# Redesigning a minibinder for an alanine acetyltransferase

The target was an alanine acetyltransferase from Corynebacterium, or possibly one domain of it.

Target sequence: MAHVPALSNESIRLRPLLLSDAHDLTATCVDPLTQKYTTVPAGYALANAKEFITTEHDNLRWVITTRTSDRFCGQIELRPLVGEHNAMDVGYMTDPWSRGKGLMTSALLLAVDYAFSLGVRRIELRTDPHNKASQRVAEKAGFLCQGLHDD

Starting binder: MEQRFEALDPDIVGDLIDDLAEAPDLEERRRRYRRFAREHPEKARELGEAYVEALLSMSIEEFRRFRRFNAARSR

Co-folded model of the target and the binder:
Amino acid sequence: MAHVPALSNESIRLRPLLLSDAHDLTATCVDPLTQKYTTVPAGYALANAKEFITTEHDNLRWVITTRTSDRFCGQIELRPLVGEHNAMDVGYMTDPWSRGKGLMTSALLLAVDYAFSLGVRRIELRTDPHNKASQRVAEKAGFLCQGLHDD
Amino acid sequence: MEQRFEALDPDIVGDLIDDLAEAPDLEERRRRYRRFAREHPEKARELGEAYVEALLSMSIEEFRRFRRFNAARSR
């Protein structure tokens, strides 16, 4: 399992994923907005979350919590881009009860800054064009819109 | 179809971040940003308004953590 440091600011903490997060991760992944706007598979179950948490990977992964509790508020991950040196893409999801609280903007700022400190040169983020909340989060975190992109 | 975004290159913003990090309080940080925007309007336009508001809303402690990671790139 790839190891990341804990990161924090005044309001939030990013920490490594633990098996104890599996139920909350599952609840986030089955949420209709998560299903609508991400590639999380339909029929996501606890076993999928446990596999995600325990499978070896090269990604930078964190759970988002508040400073004052260890409660799961979301998950953020940076993944190497295939075929491009020192480039990553970022994906994230917010637990439904945590939405609209500014936590993901803070999480993006911390995670992106950390990745740049490791020598990453470029970080991209892709969202559904109808997901205005995620677009606003990206803009607040210093991401610049590059336009619509067809697959 | 996807909306694609790219993070600002820390080398582009490093001098600004260093200047803002030296501000002793939030009021001075905002004043320093306004000076930067007046003196470098083309660079200020490259920064998104949402990003600028996020930088100017960080507490002193949050900004110190942010500065720590960016200091190696500000040369």

Nothing here was measured in a lab: both the structures and the verdict on each mutation are computed predictions.

Round 1. E46→K/A54→T/R73→I made the starting design more likely to bind, by the model, and the variant became the reference. Binder A54 had only grazed target K140, whereas threonine hydrogen-bonded to its backbone. Binder position 46 kept a faint contact with target L144, and position 73 lost its light touch on target F116. The new hydrogen bond is a plausible source of the gain, but none of these mutations was tested alone.

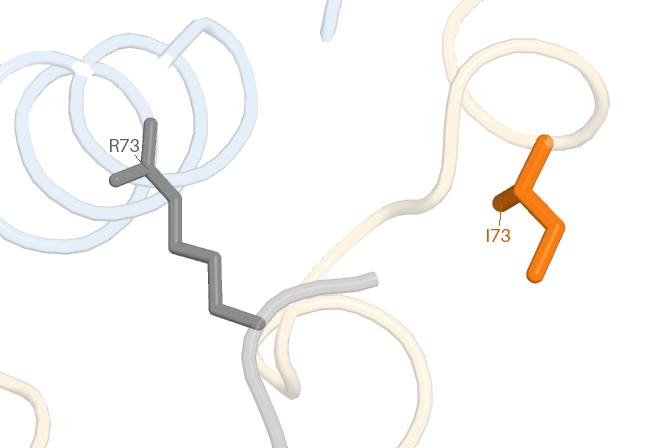
R73→I with the old binder laid onto the new pose, old side chain gray and new orange; target residues are blue in close-ups, but none is near enough to appear here. Dashes in these pictures mark polar contacts in a single prediction; the description keeps to bonds found in a majority of the models.

Round 2. Y51→F was predicted to be tolerated, with no gain, so the reference stayed. Either ring rested against target A141 and G142. Phenylalanine is tyrosine without its hydroxyl, which suggests that this group contributed little in that pose.

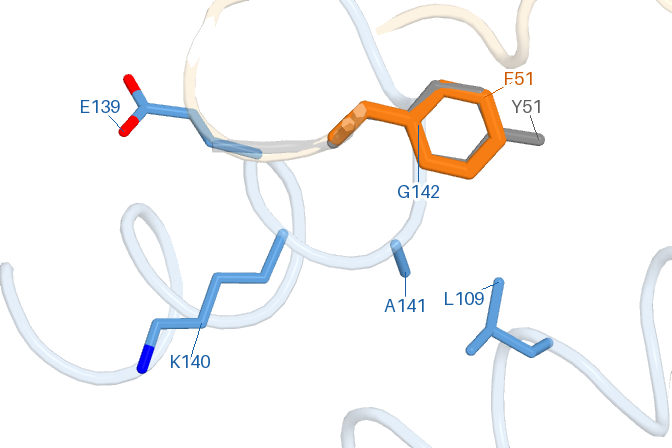
Y51→F beside target L109, E139, K140, A141 and G142.

Round 3. Q3→S/A7→F/A50→Q was expected to hurt badly and was dropped. In the reference, binder Q3 and A7 belonged to a strand that made backbone hydrogen bonds with target T127 and I123. Binder A7 also lay against target F116 and F143, and binder A50 against target E139 and K140. The variant could not be placed reliably. A larger side chain may have crowded either alanine site, but the blame cannot be assigned.

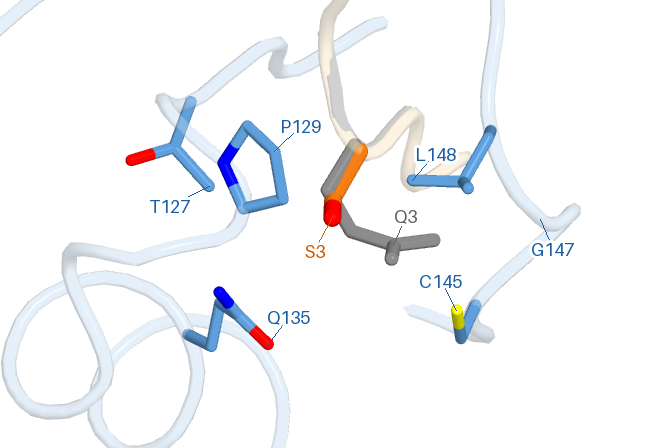
Q3→S with target T127, P129, Q135, C145, G147 and L148.

Round 4. Q3→T left predicted affinity about the same and was not kept. Threonine preserved the backbone pairing with target T127 but gave up glutamine's contacts with target Q135, C145, G147 and L148. Other contacts appeared, including binder F5 against target T127. Either these compensated, or the glutamine side chain had mattered little.

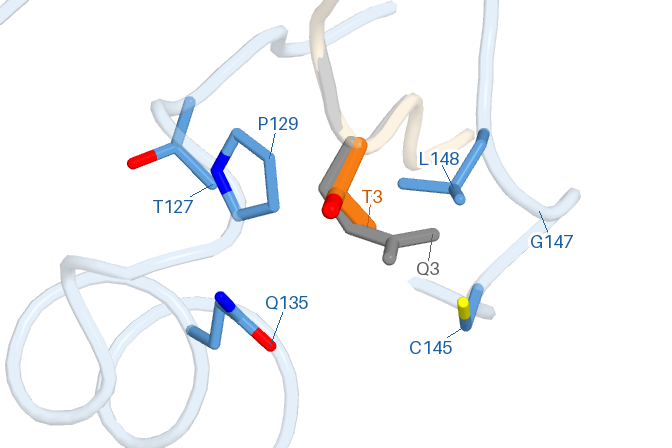
Q3→T near target T127, Q135, C145, G147 and L148.

Round 5. With T54→M, the design was far less likely to bind, by the model, and threonine stayed. Methionine has no hydroxyl to reproduce the hydrogen bond to the backbone of target K140, and it needs more room. Either difference could have mattered, but there was no dependable structure to tell them apart.

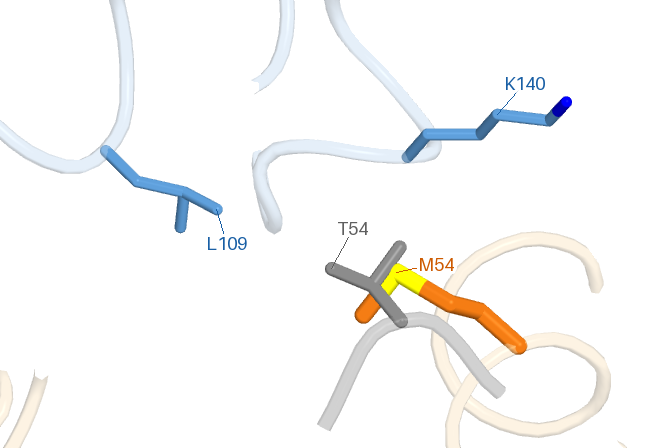
T54→M with target L109 and K140.

Round 6. Y51→E was predicted to be severely damaging and was discarded. It replaced the ring lying on target A141 and G142 with a negative charge, and the binder's placement became uncertain. Since phenylalanine had been tolerated, the site seemed to favor an aromatic or nonpolar surface. A carboxylate is costly to shield from water, and nearby target E139 may also have repelled it.

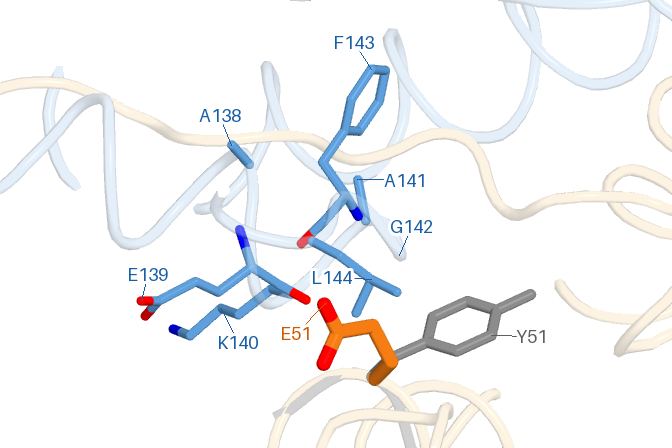
Y51→E, laid onto the earlier design's pose, with target residues A138 through L144.

Round 7. A7→L raised predicted affinity and became the new reference. Leucine kept alanine's backbone hydrogen bond with target I123 and its contacts with target F116 and F143, while also reaching target V112 and G142. The longer, branched side chain probably filled this hydrophobic patch better than a methyl group could. The pose shifted too: binder Q3 and F5 settled against target T127, and binder E6 hydrogen-bonded to target Q146, while binder L8 let go of target G142 and L144.

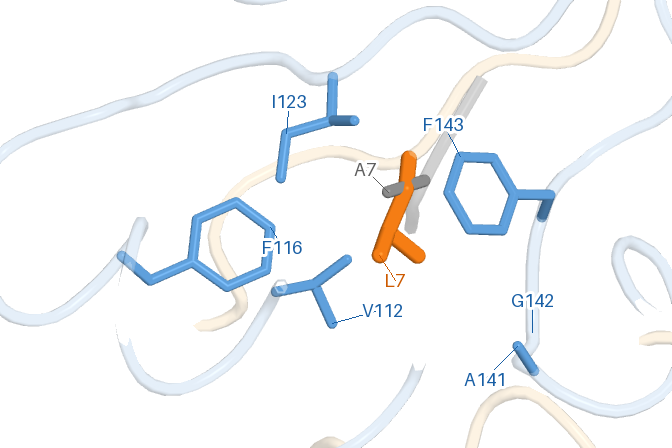
A7→L among target V112, F116, I123, G142 and F143.

Round 8. Q3→R was expected neither to help nor to hurt, and the reference kept its glutamine. Arginine held the backbone pairing with target T127, hydrogen-bonded to target Q135 and touched target L148, but lost the hydrogen bond to target G147. As with threonine, rearranging the side-chain contacts here seemed to count for little.

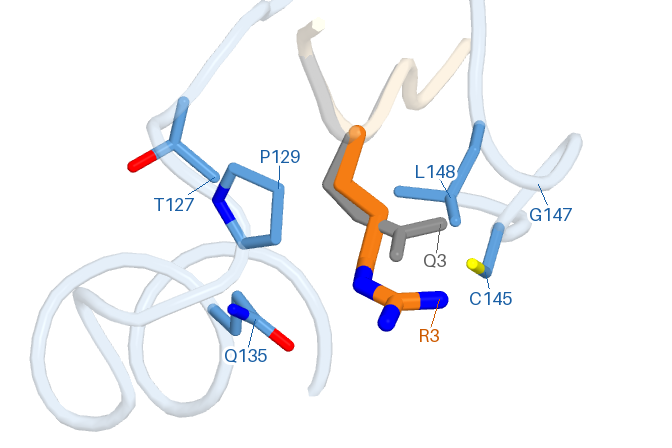
Q3→R alongside target T127, Q135, C145, G147 and L148.

Round 9. For E6→N/L7→H/A50→Y, predicted affinity was much lower, and the set was rejected. Binder N6 made a hydrogen bond to target R122 in place of a salt bridge, and binder Y50 gained one to the backbone of target Q146. Binder H7 touched the same residues as leucine and added a hydrogen bond to the backbone of target A141. The contacts alone do not explain so large a drop. Putting polar histidine in a hydrophobic patch is a reasonable suspect, though it was not tested alone.

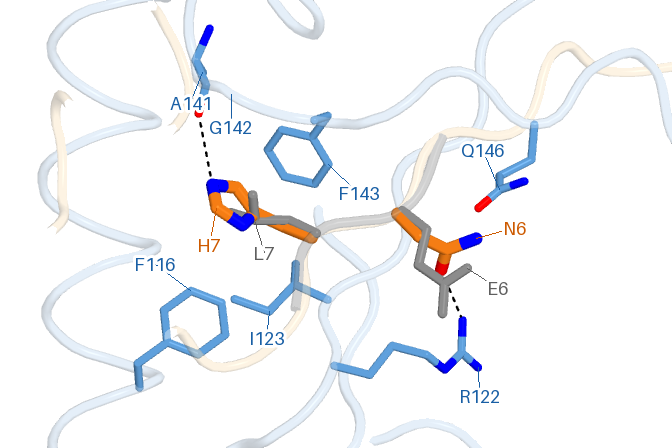
L7→H and E6→N with target F116, R122, I123, A141, F143 and Q146.

Round 10. R4→A made binding far less likely, by the model, so arginine was retained. It had formed a salt bridge with target E124 and stretched along target R126, Q146 and H149. Alanine kept the backbone hydrogen bonds to target Q146 and G147 and still touched H149, but the rest went and the pose moved. Backbone pairing was apparently not enough here without arginine's charge, its reach, or both.

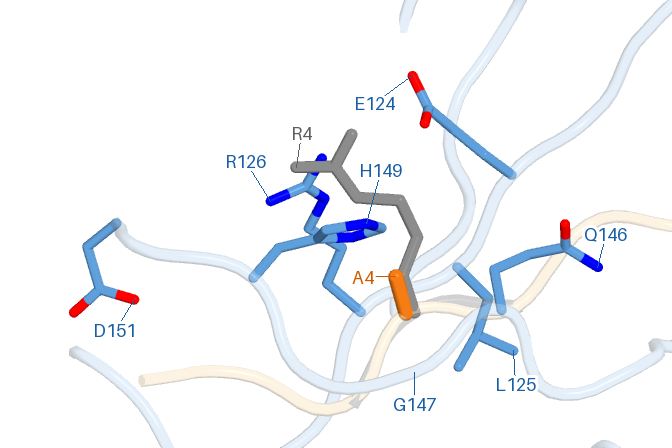
R4→A with target E124, R126, Q146, G147 and H149.

Round 11. E2→Y/L7→S/M58→I was predicted to be highly damaging and was not carried forward. Binder E2 had made a salt bridge with target R126, binder L7 had covered the patch around target F116, and binder M58 had leaned on target L144. No trustworthy pose emerged for the variant. Tyrosine cannot form that salt bridge, and small, polar serine is a poor substitute for leucine, but their effects cannot be separated from each other or from M58→I.

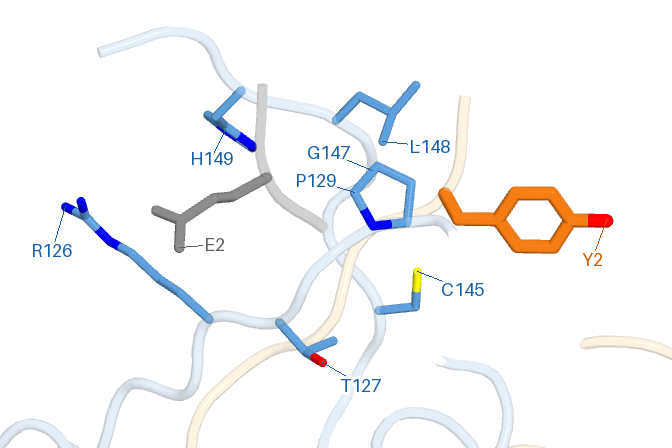
E2→Y, laid onto the earlier design's pose, near target R126, T127, L148 and H149.

Round 12. F66→S sharply lowered predicted affinity, leaving the reference unchanged. From the binder's last helix, F66 had pressed against target F143 and L144. Serine offers almost no nonpolar surface to cover those residues, a likely reason for the loss, although the variant's own contacts could not be modelled with confidence.

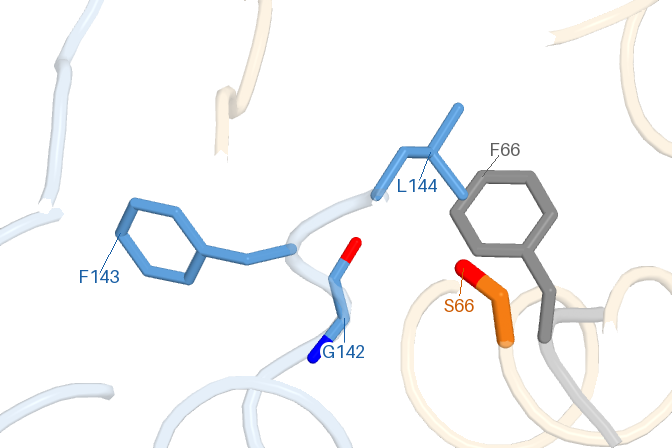
F66→S beside target G142, F143 and L144.

Round 13. F5→R was expected to hurt greatly and was set aside. Binder F5 had paired its backbone with target L125 and nestled its ring among target L125, T127, Q135, A138, F143 and C145. With arginine, the model found no convincing placement. A flexible, charged side chain is probably a poor match for this largely nonpolar pocket.

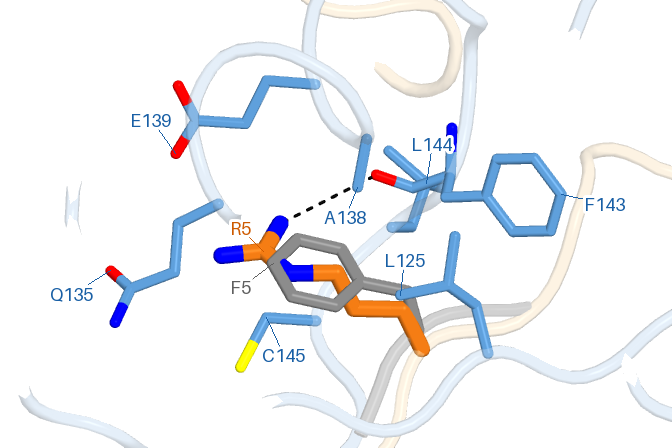
F5→R among target L125, Q135, A138, F143 and C145.

Round 14. After F66→Y, the design was much less likely to bind, by the model, and phenylalanine stayed. Tyrosine no longer contacted target F143 and L144 and lay against target L109 instead. The original site may have lacked the room or a hydrogen-bond partner for a hydroxyl. The same two rings had been interchangeable at binder position 51, so how conservative a swap is depends on its surroundings.

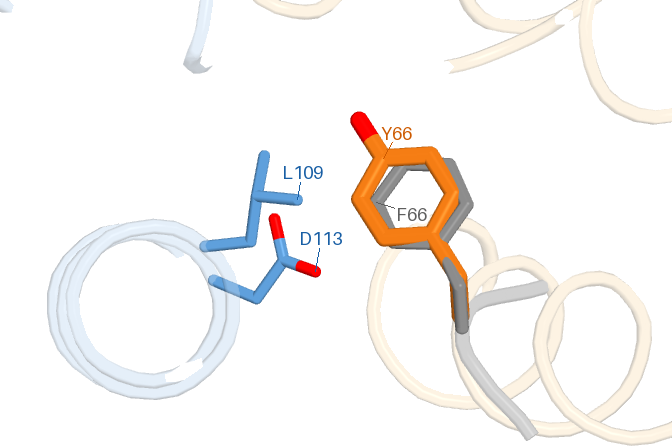
F66→Y, with the old binder laid onto the new pose, near target L109 and D113.

Round 15. Q3→M was predicted to be tolerated but no better, and it was not adopted. Methionine lost the hydrogen bond to target G147 while lying against target P129, Q135, G147 and L148. The backbone pairing with target T127 survived again, suggesting that this position contributed mainly through its main chain.

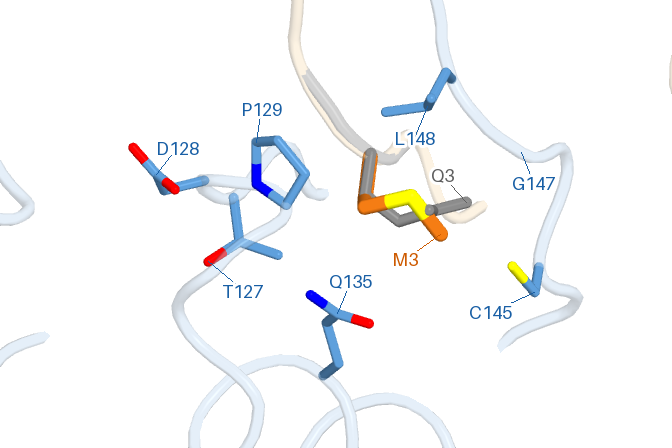
Q3→M with target T127, P129, Q135, G147 and L148.

Round 16. Q3→W/F5→L/R75→H gave far lower predicted affinity and was dropped. The mutations put a bulky ring at binder position 3, shrank the side chain in the pocket by target L125 and F143, and removed the arginine that had formed a salt bridge with target D113. The resulting pose was too uncertain to read. Round 13 makes the loss of F5 a natural suspect, but either companion mutation could have contributed.

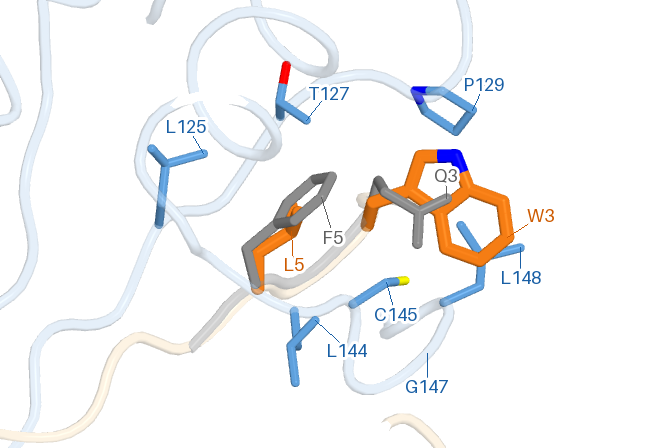
F5→L and Q3→W with target L125, T127, P129, C145 and L148.

Round 17. F66→M was predicted to be strongly damaging, and the reference held. Methionine is hydrophobic, yet swapping it for the ring against target F143 and L144 left no reliable pose. Taken with serine and tyrosine, this suggests that the site needed phenylalanine's flat shape as well as its nonpolar character.

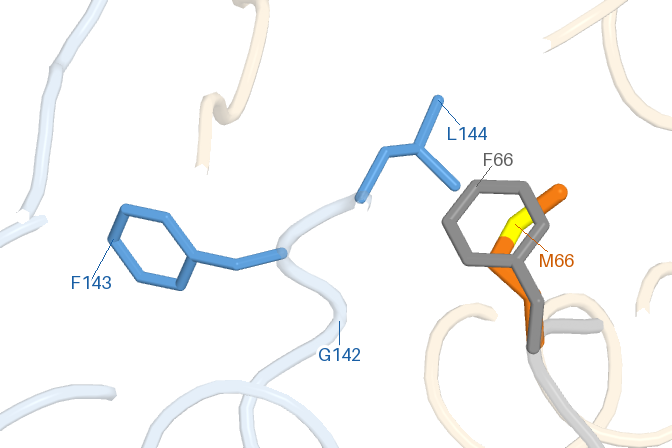
F66→M next to target G142, F143 and L144.

Round 18. E6→V was predicted to be advantageous and became the reference. Valine gave up the salt bridge with target R122 and the hydrogen bond to target Q146, but it lay against both residues and kept the backbone pairing with target L144. Binder Y51 also gained a backbone hydrogen bond to target Q146. The contacts do not fully explain the gain. Valine favors strand conformations and may have steadied this segment, while a salt bridge exposed to water is often worth little.

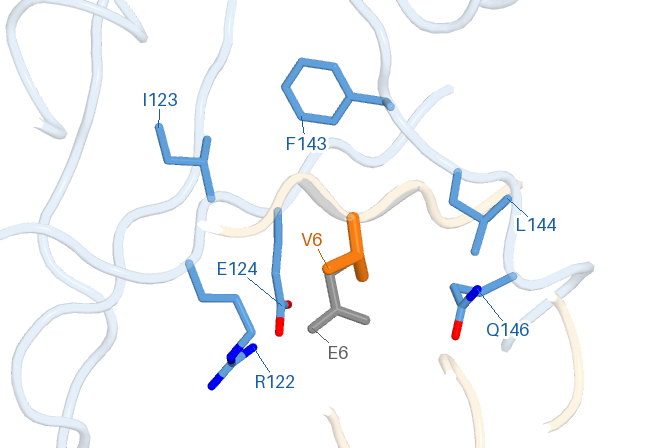
E6→V with target R122, E124, L144 and Q146.

The best design was the one from round 18, carrying E6→V/A7→L/E46→K/A54→T/R73→I. By the model, it was far more likely to bind than the start, and its interface was predicted with confidence.

Final binder: MEQRFVLLDPDIVGDLIDDLAEAPDLEERRRRYRRFAREHPEKARKLGEAYVETLLSMSIEEFRRFRRFNAAISR

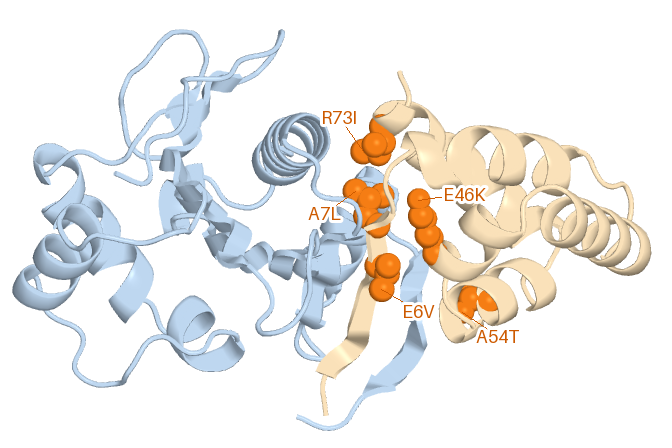
The whole final complex, with the target pale blue, the binder pale orange and the side chains that differ from the start as orange spheres.

For this target, the predictions favored a binder strand that paired its backbone with target strands on both sides, along R121 to T127 and L144 to H149. On the binder strand, they favored arginine at position 4 to reach target E124, phenylalanine at 5 for the pocket by target L125 and F143, valine over glutamate at 6, and leucine over alanine at 7 against target V112, F116 and F143. Binder position 3 was permissive, accepting glutamine, threonine, arginine or methionine.

On the binder's helices, the predictions favored phenylalanine specifically at 66, an aromatic ring at 51, and threonine over methionine at 54. In the final model, all three gathered around target L144 with binder L55 and M58, although 51 and 54 had been tested in an earlier pose with different neighbors. The changes to avoid, by the model, were arginine at 5, glutamate at 51, trimming R4 to alanine, and even mild substitutions of F66. Polar residues at 7 also looked unfavorable, but they were only tried alongside other mutations.